# A nanobody against a histidine kinase surface

The surface covered by this nanobody lies on a multi-sensor hybrid histidine kinase from Burkholderiaceae. It combines a loop rich in tryptophan and methionine, nearby aspartates, a stretch of histidines and prolines, and hydrophobic side chains on short helices.

Target sequence: MKTVLLVDDDPATIEAWTICMQEADCDVLCAYDGNAALALLAEHSVDIVVSDWMMPGLGGALLCQTMKNDNSLARIPFLMISGHPHPPAFVSYDGYLQKPVDMETLLSAVNRLCAAKTRPLY

Starting nanobody: QVQLVESGGGLVQPGGSLRLSCAASRSLLDFDEMGWYRQAPGKERESVASHFIIGITGYADSVKGRFTISRDNAKNTVYLQMNSLKPEDTAVYYCTTADNREKKFSWGQGTQVTVSS

All structures and binding outcomes here are computed, with none measured experimentally. Residues are numbered sequentially along each chain, without an antibody numbering scheme, and every replacement is in the binder.

## CDR2 and CDR3 across the hydrophobic surface

The first variant combines S50->P in CDR2, where serine lies against target F90, with A98->S in CDR3, where alanine grazes target M54. Predicted binding is much weaker than for the starting design, and no reliable complex emerges. Proline may distort the backbone, although the two effects cannot be separated.

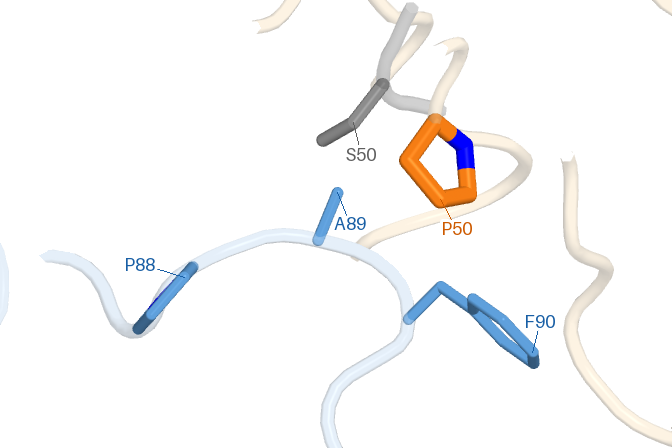
S50->P near target P88, A89 and F90, with the old side chain gray, the new one orange and target residues blue. Only one of the repeated predictions is pictured each time, with dashes for its possible hydrogen bonds; the description keeps to bonds found in a majority of the models.

Next come I54->K and N100->F. Binder I54 rests on target L62, while binder N100 contacts target M54 and M55 and hydrogen-bonds to the M55 backbone. The pair is predicted to be advantageous and becomes the best design so far. Binder F100 gives up the hydrogen bond but lies against both methionines, whose flexible, nonpolar side chains plausibly suit an aromatic ring. Binder K54 makes no lasting contact, but binder I56 takes over at target L62, and binder E33 gains a hydrogen bond to target W53.

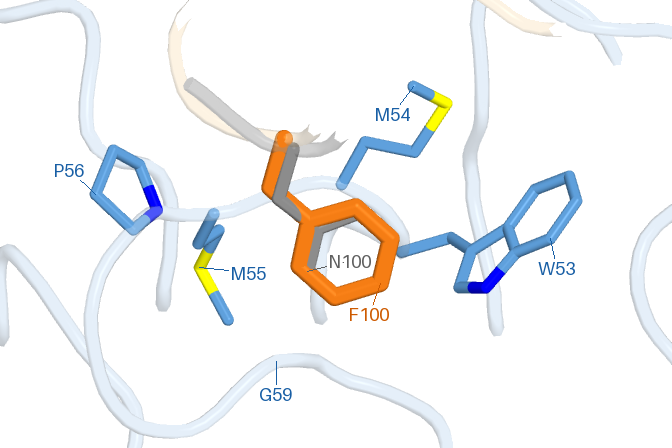
N100->F beside target W53, M54, M55 and P56.

On this new background, Y59->M alters a residue that brushes target F90, and F105->R removes a ring lying against target W53 and H84. The variant is a poorer predicted binder. Binder M59 remains peripheral, R105 contacts target W53 and M54 instead, and binder E33 loses its hydrogen bond. A long, charged side chain may unsettle the surroundings of the tryptophan.

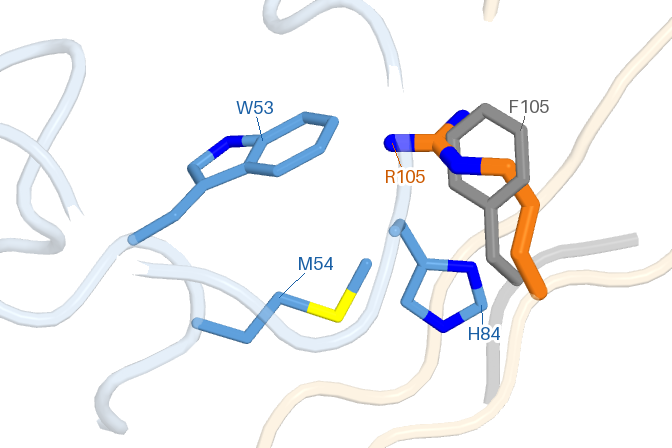
F105->R with target W53, M54 and H84.

S50->R and F105->S revisit the contacts with target F90 and with target W53 and H84, respectively. Predicted binding is essentially unchanged, and neither is kept. Binder R50 still meets F90, while S105 only skims its neighbors. Binder S47 loses target P88, and binder K103 loses its salt bridge to target D52. The contacts do not explain why these losses are tolerated.

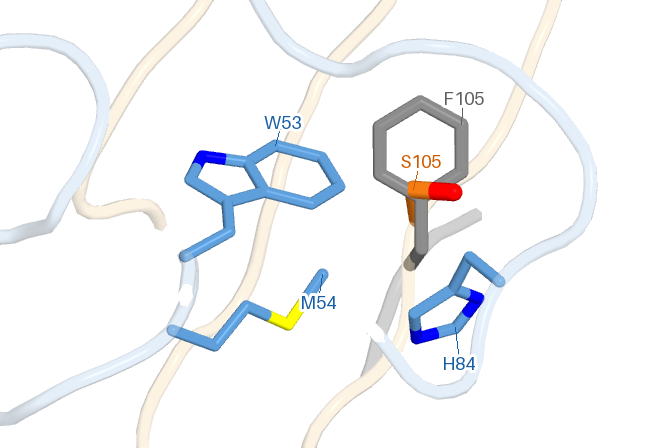
F105->S with target W53, M54 and H84.

F100->W enlarges the ring on target M54 and M55, and R101->L replaces an arginine at the edge of target P56. This variant is predicted to bind worse than the best design so far. Binder L101 settles against P56, but W100 leaves M55 and reaches target G59 and L62. The larger ring may fit the methionines less well.

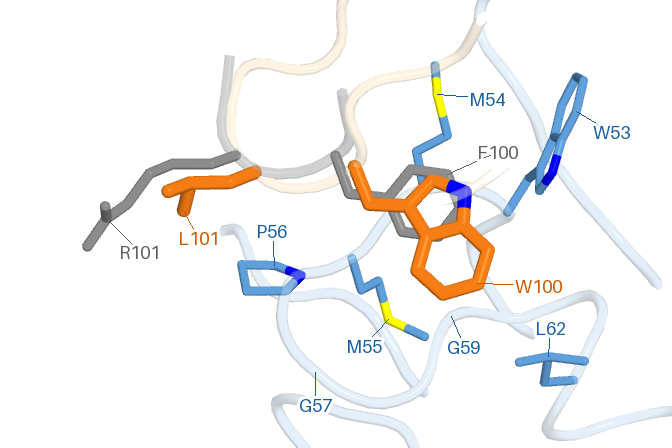
F100->W and R101->L among target M54, M55, P56, G59 and L62.

S50->R, beside target F90, is now paired with F100->I, on target M54 and M55. The combination is predicted to be severely damaging and yields no dependable pose. Because R50 was tolerated with another partner, suspicion falls on I100, whose branched side chain lacks the flat face of a ring.

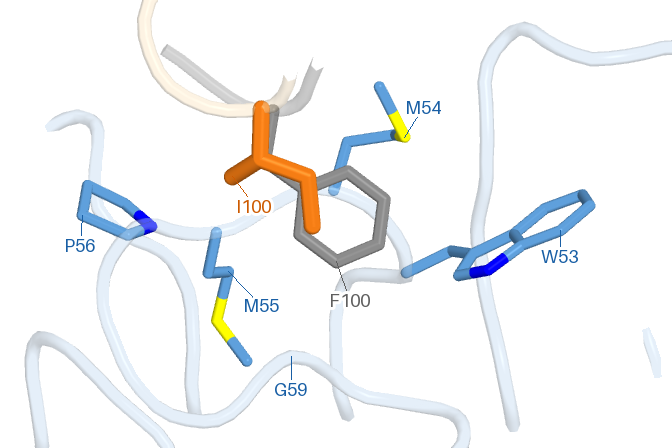
F100->I beside target M54, M55 and P56.

## Around target F90 and W53

G58->A adds a methyl group where the binder only grazes target F90, and F105->L replaces the ring against target W53 and H84. Predicted binding is stronger, and both are carried forward. Binder A58 now contacts F90, although binder F52 no longer does. Binder L105 meets target W53, M54 and H84 together, and binder I53 gains target L62. Modest nonpolar groups appear to fit both sites, though neither can be credited alone.

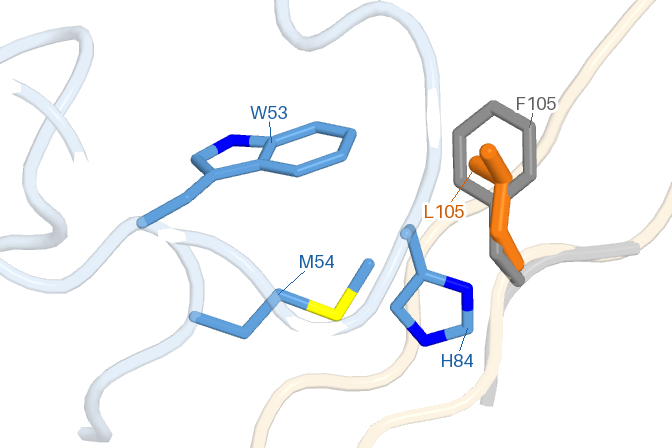
F105->L with target W53, M54 and H84.

The next variant makes D99->M, at the fringe of target M54, and L105->Y, against target W53, M54 and H84. It is predicted to bind far worse. Binder M99 finds no stable partner, and Y105 loses W53. Binder I53 also leaves target L62, and binder K103 loses its backbone hydrogen bond to target H84. Tyrosine may fit poorly, or the aspartate may have supported the loop.

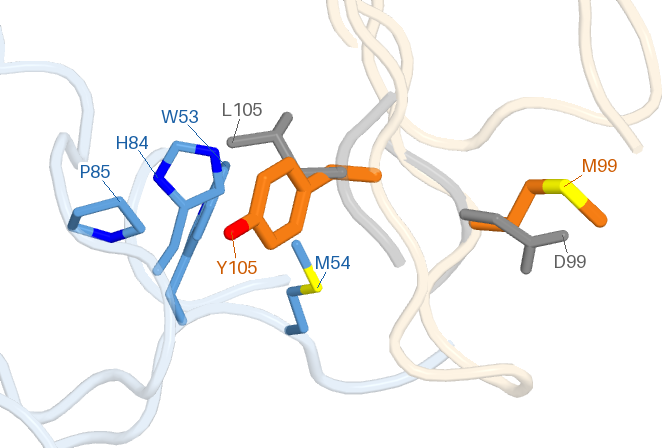
L105->Y and D99->M near target W53, M54, H84 and P85.

E33->F removes the CDR1 hydrogen bond to target W53, while S50->L changes the serine against target F90. The result is a much poorer predicted binder whose placement is uncertain. Phenylalanine cannot replace the hydrogen bond, but that bond was absent in a milder setback above, so new bulk at either position may also matter.

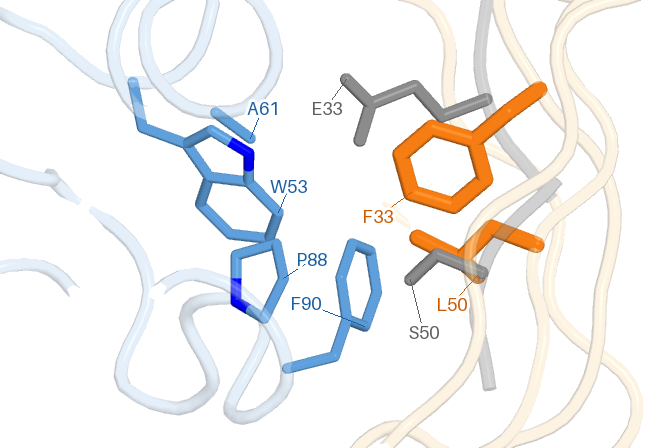
S50->L and E33->F near target W53, A61, P88 and F90.

K104->N changes a residue lightly touching target M54 and H84, and L105->G strips the side chain from target W53, M54 and H84. Predicted binding is weaker. Both new residues only brush M54, and binder K103 loses its salt bridge to target D52. Binder A98 and F100 gain contact with W53, apparently without making up for the losses.

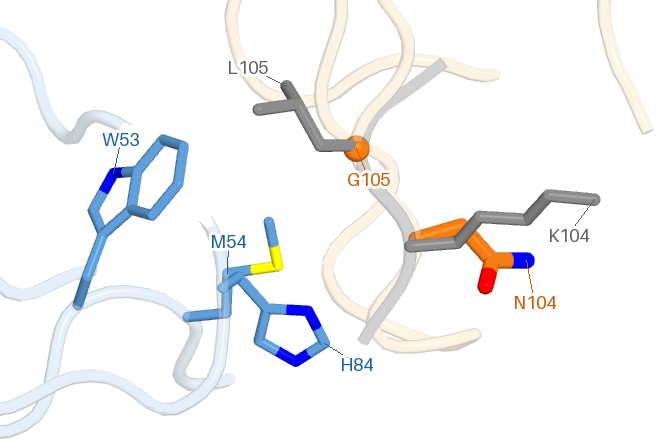
L105->G and K104->N near target W53, M54 and H84.

## The CDR loops, from rim to center

L29->S in CDR1 and K54->L in CDR2 change residues with no consistent target contact. The variant is predicted to bind better and becomes the best design so far. Neither new residue holds a contact either, so the interface offers no direct explanation. An effect on loop conformation is possible.

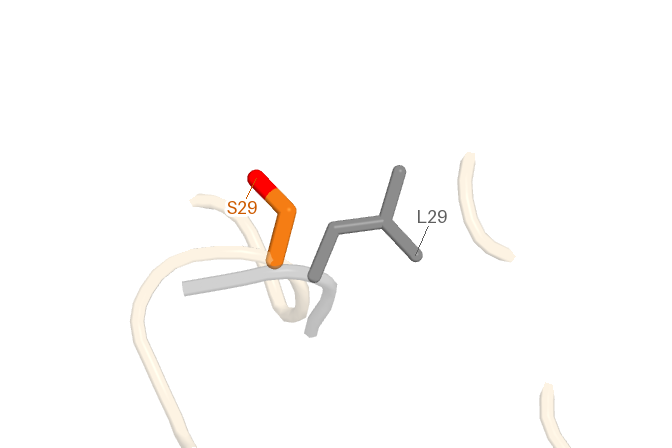
L29->S, with no target residue close enough to be drawn.

F100->Y adds a hydroxyl to the ring that now covers target M54, M55 and P56, and L105->P replaces the leucine on target W53, M54 and H84. Together they are predicted to be strongly damaging. The pose shifts, with binder Y100 losing P56 and P105 losing W53. Binder A60 leaves target F90, and binder K103 loses its backbone hydrogen bond to H84. Proline may bend CDR3 away from its earlier fit.

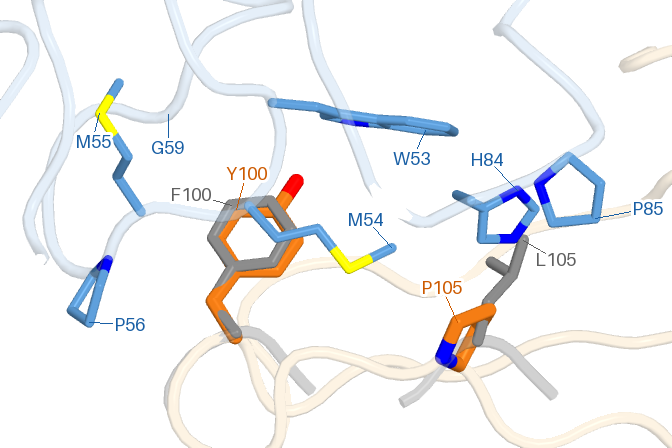
F100->Y and L105->P near target W53, M54, M55, P56 and H84.

Y59->F removes a hydroxyl at the margin of target F90, while F100->W again enlarges the ring over target M54, M55 and P56. Predicted binding is far weaker, and no trustworthy arrangement is found. Both variants containing W100 fare poorly, which suggests a size limit, though F59 may add to the damage.

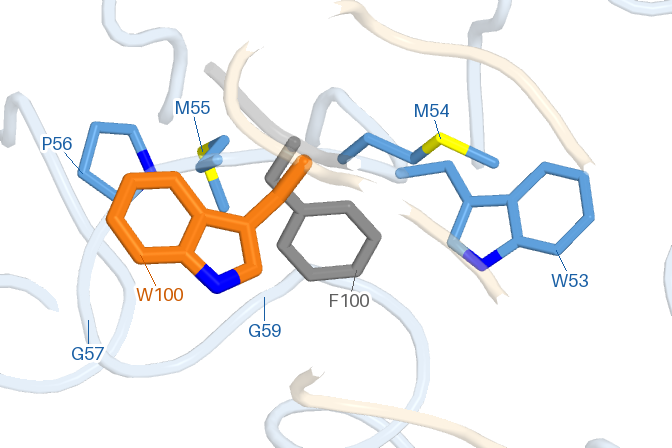
F100->W beside target M54, M55 and P56.

F52->M replaces a ring against target A61 and L62. It comes with K103->F, replacing a lysine that forms salt bridges with target D9 and D52 and hydrogen bonds involving the backbone at target M54 and H84. This is a far poorer predicted binder, with no well-defined pose. Phenylalanine cannot balance the aspartates' negative charge, a likely cause, although the loss of binder F52 may contribute.

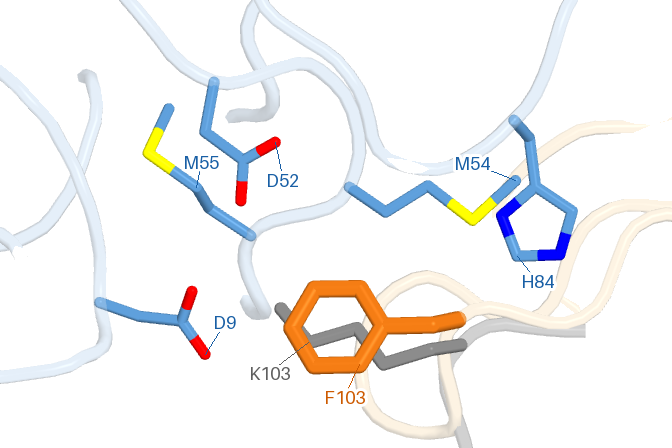
K103->F, laid onto the earlier design's pose, with target D9, D52, M54 and H84.

I53->V shortens a side chain resting on target L58 and L62, and K104->P replaces a lysine skimming target M54 and H84. The variant is predicted to bind much worse and cannot be placed reliably. Valine may fall short of the leucines, and proline may constrain the backbone next to binder K103.

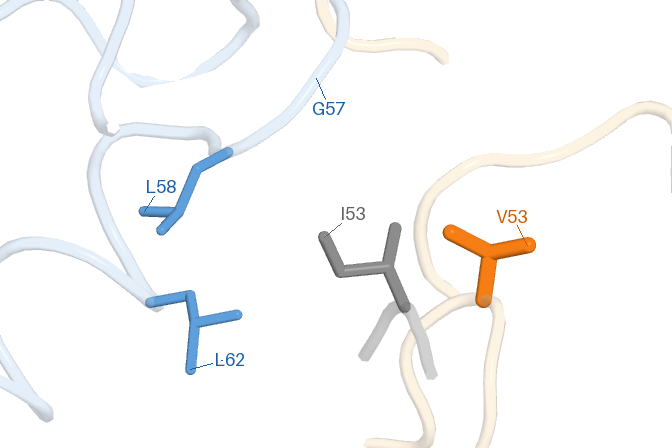
I53->V, laid onto the earlier design's pose, with target G57, L58 and L62.

## The flank of CDR2

A58->T alters the methyl contact with target F90, and Y59->F alters its neighbor, which just reaches the same ring. Predicted binding is considerably weaker. Binder T58 only grazes target Q65, F59 holds no contact, and binder A60 also loses F90. A branched, polar residue may displace this segment, although F59 appears in another large setback too.

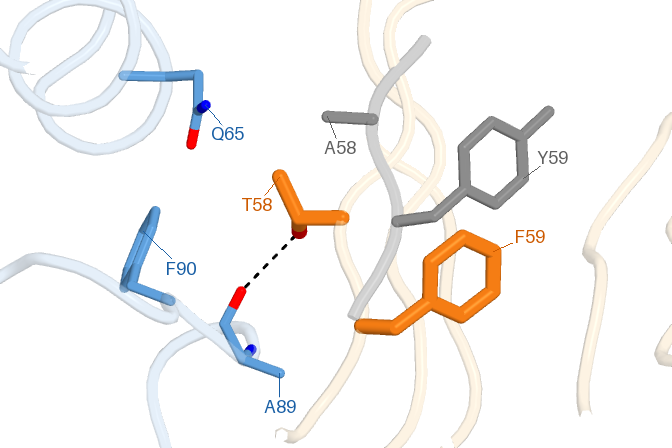
A58->T and Y59->F near target Q65, A89 and F90.

A58->L enlarges the side chain on target F90, and R101->Y replaces the arginine bordering target P56. The pair is predicted to be highly damaging. Binder L58 contacts target Q65 and F90, Y101 stays peripheral, and binder K103 gains side-chain contact with target M54. However, binder I53 loses target L62, and binder L105 loses target W53. Extra bulk at position 58 may push neighboring contacts apart.

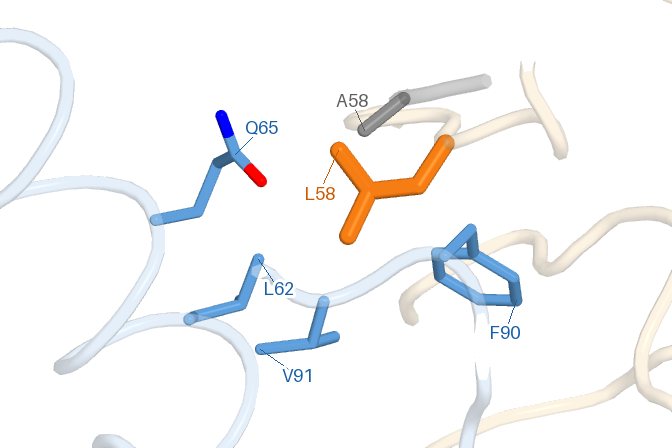
A58->L among target L62, Q65, F90 and V91.

## What the target surface asks of a binder

The best design overall differs from the start by L29->S, I54->L (by way of lysine), G58->A, N100->F and F105->L. Its modelled interface is confident, and it is predicted to bind far better than the starting nanobody.

Final nanobody: QVQLVESGGGLVQPGGSLRLSCAASRSLSDFDEMGWYRQAPGKERESVASHFILGITAYADSVKGRFTISRDNAKNTVYLQMNSLKPEDTAVYYCTTADFREKKLSWGQGTQVTVSS

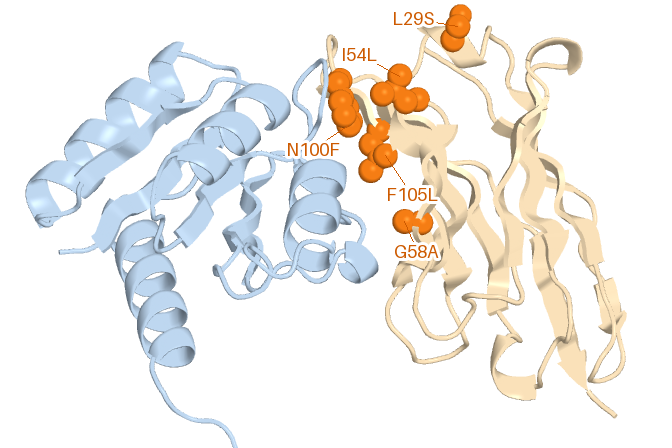
The final complex, with the target pale blue, the binder pale orange and side chains that differ from the start as orange spheres.

Because the replacements come in pairs, preferences at single positions are inferences. In CDR3, the predictions favor phenylalanine at 100 over target M54, M55 and P56, a positively charged lysine at 103 facing target D9 and D52, and leucine at 105 against target W53, M54 and H84. In CDR2, they favor hydrophobic F52, I53 and I56 around target L62, and a small alanine at 58 against target F90, which binder S50 and A60 also meet. Binder E33 supplies a hydrogen bond to target W53, while framework Y37, S47 and W107 hold the target stretch from H86 to F90.

The predictions disfavor prolines at binder positions 50, 104 and 105, tryptophan, tyrosine or isoleucine at 100, anything tried that is larger than alanine at 58, and loss of the charge at 103. Keeping Y59 is also the safer choice. Overall, they favor closely fitted nonpolar side chains around preserved polar contacts.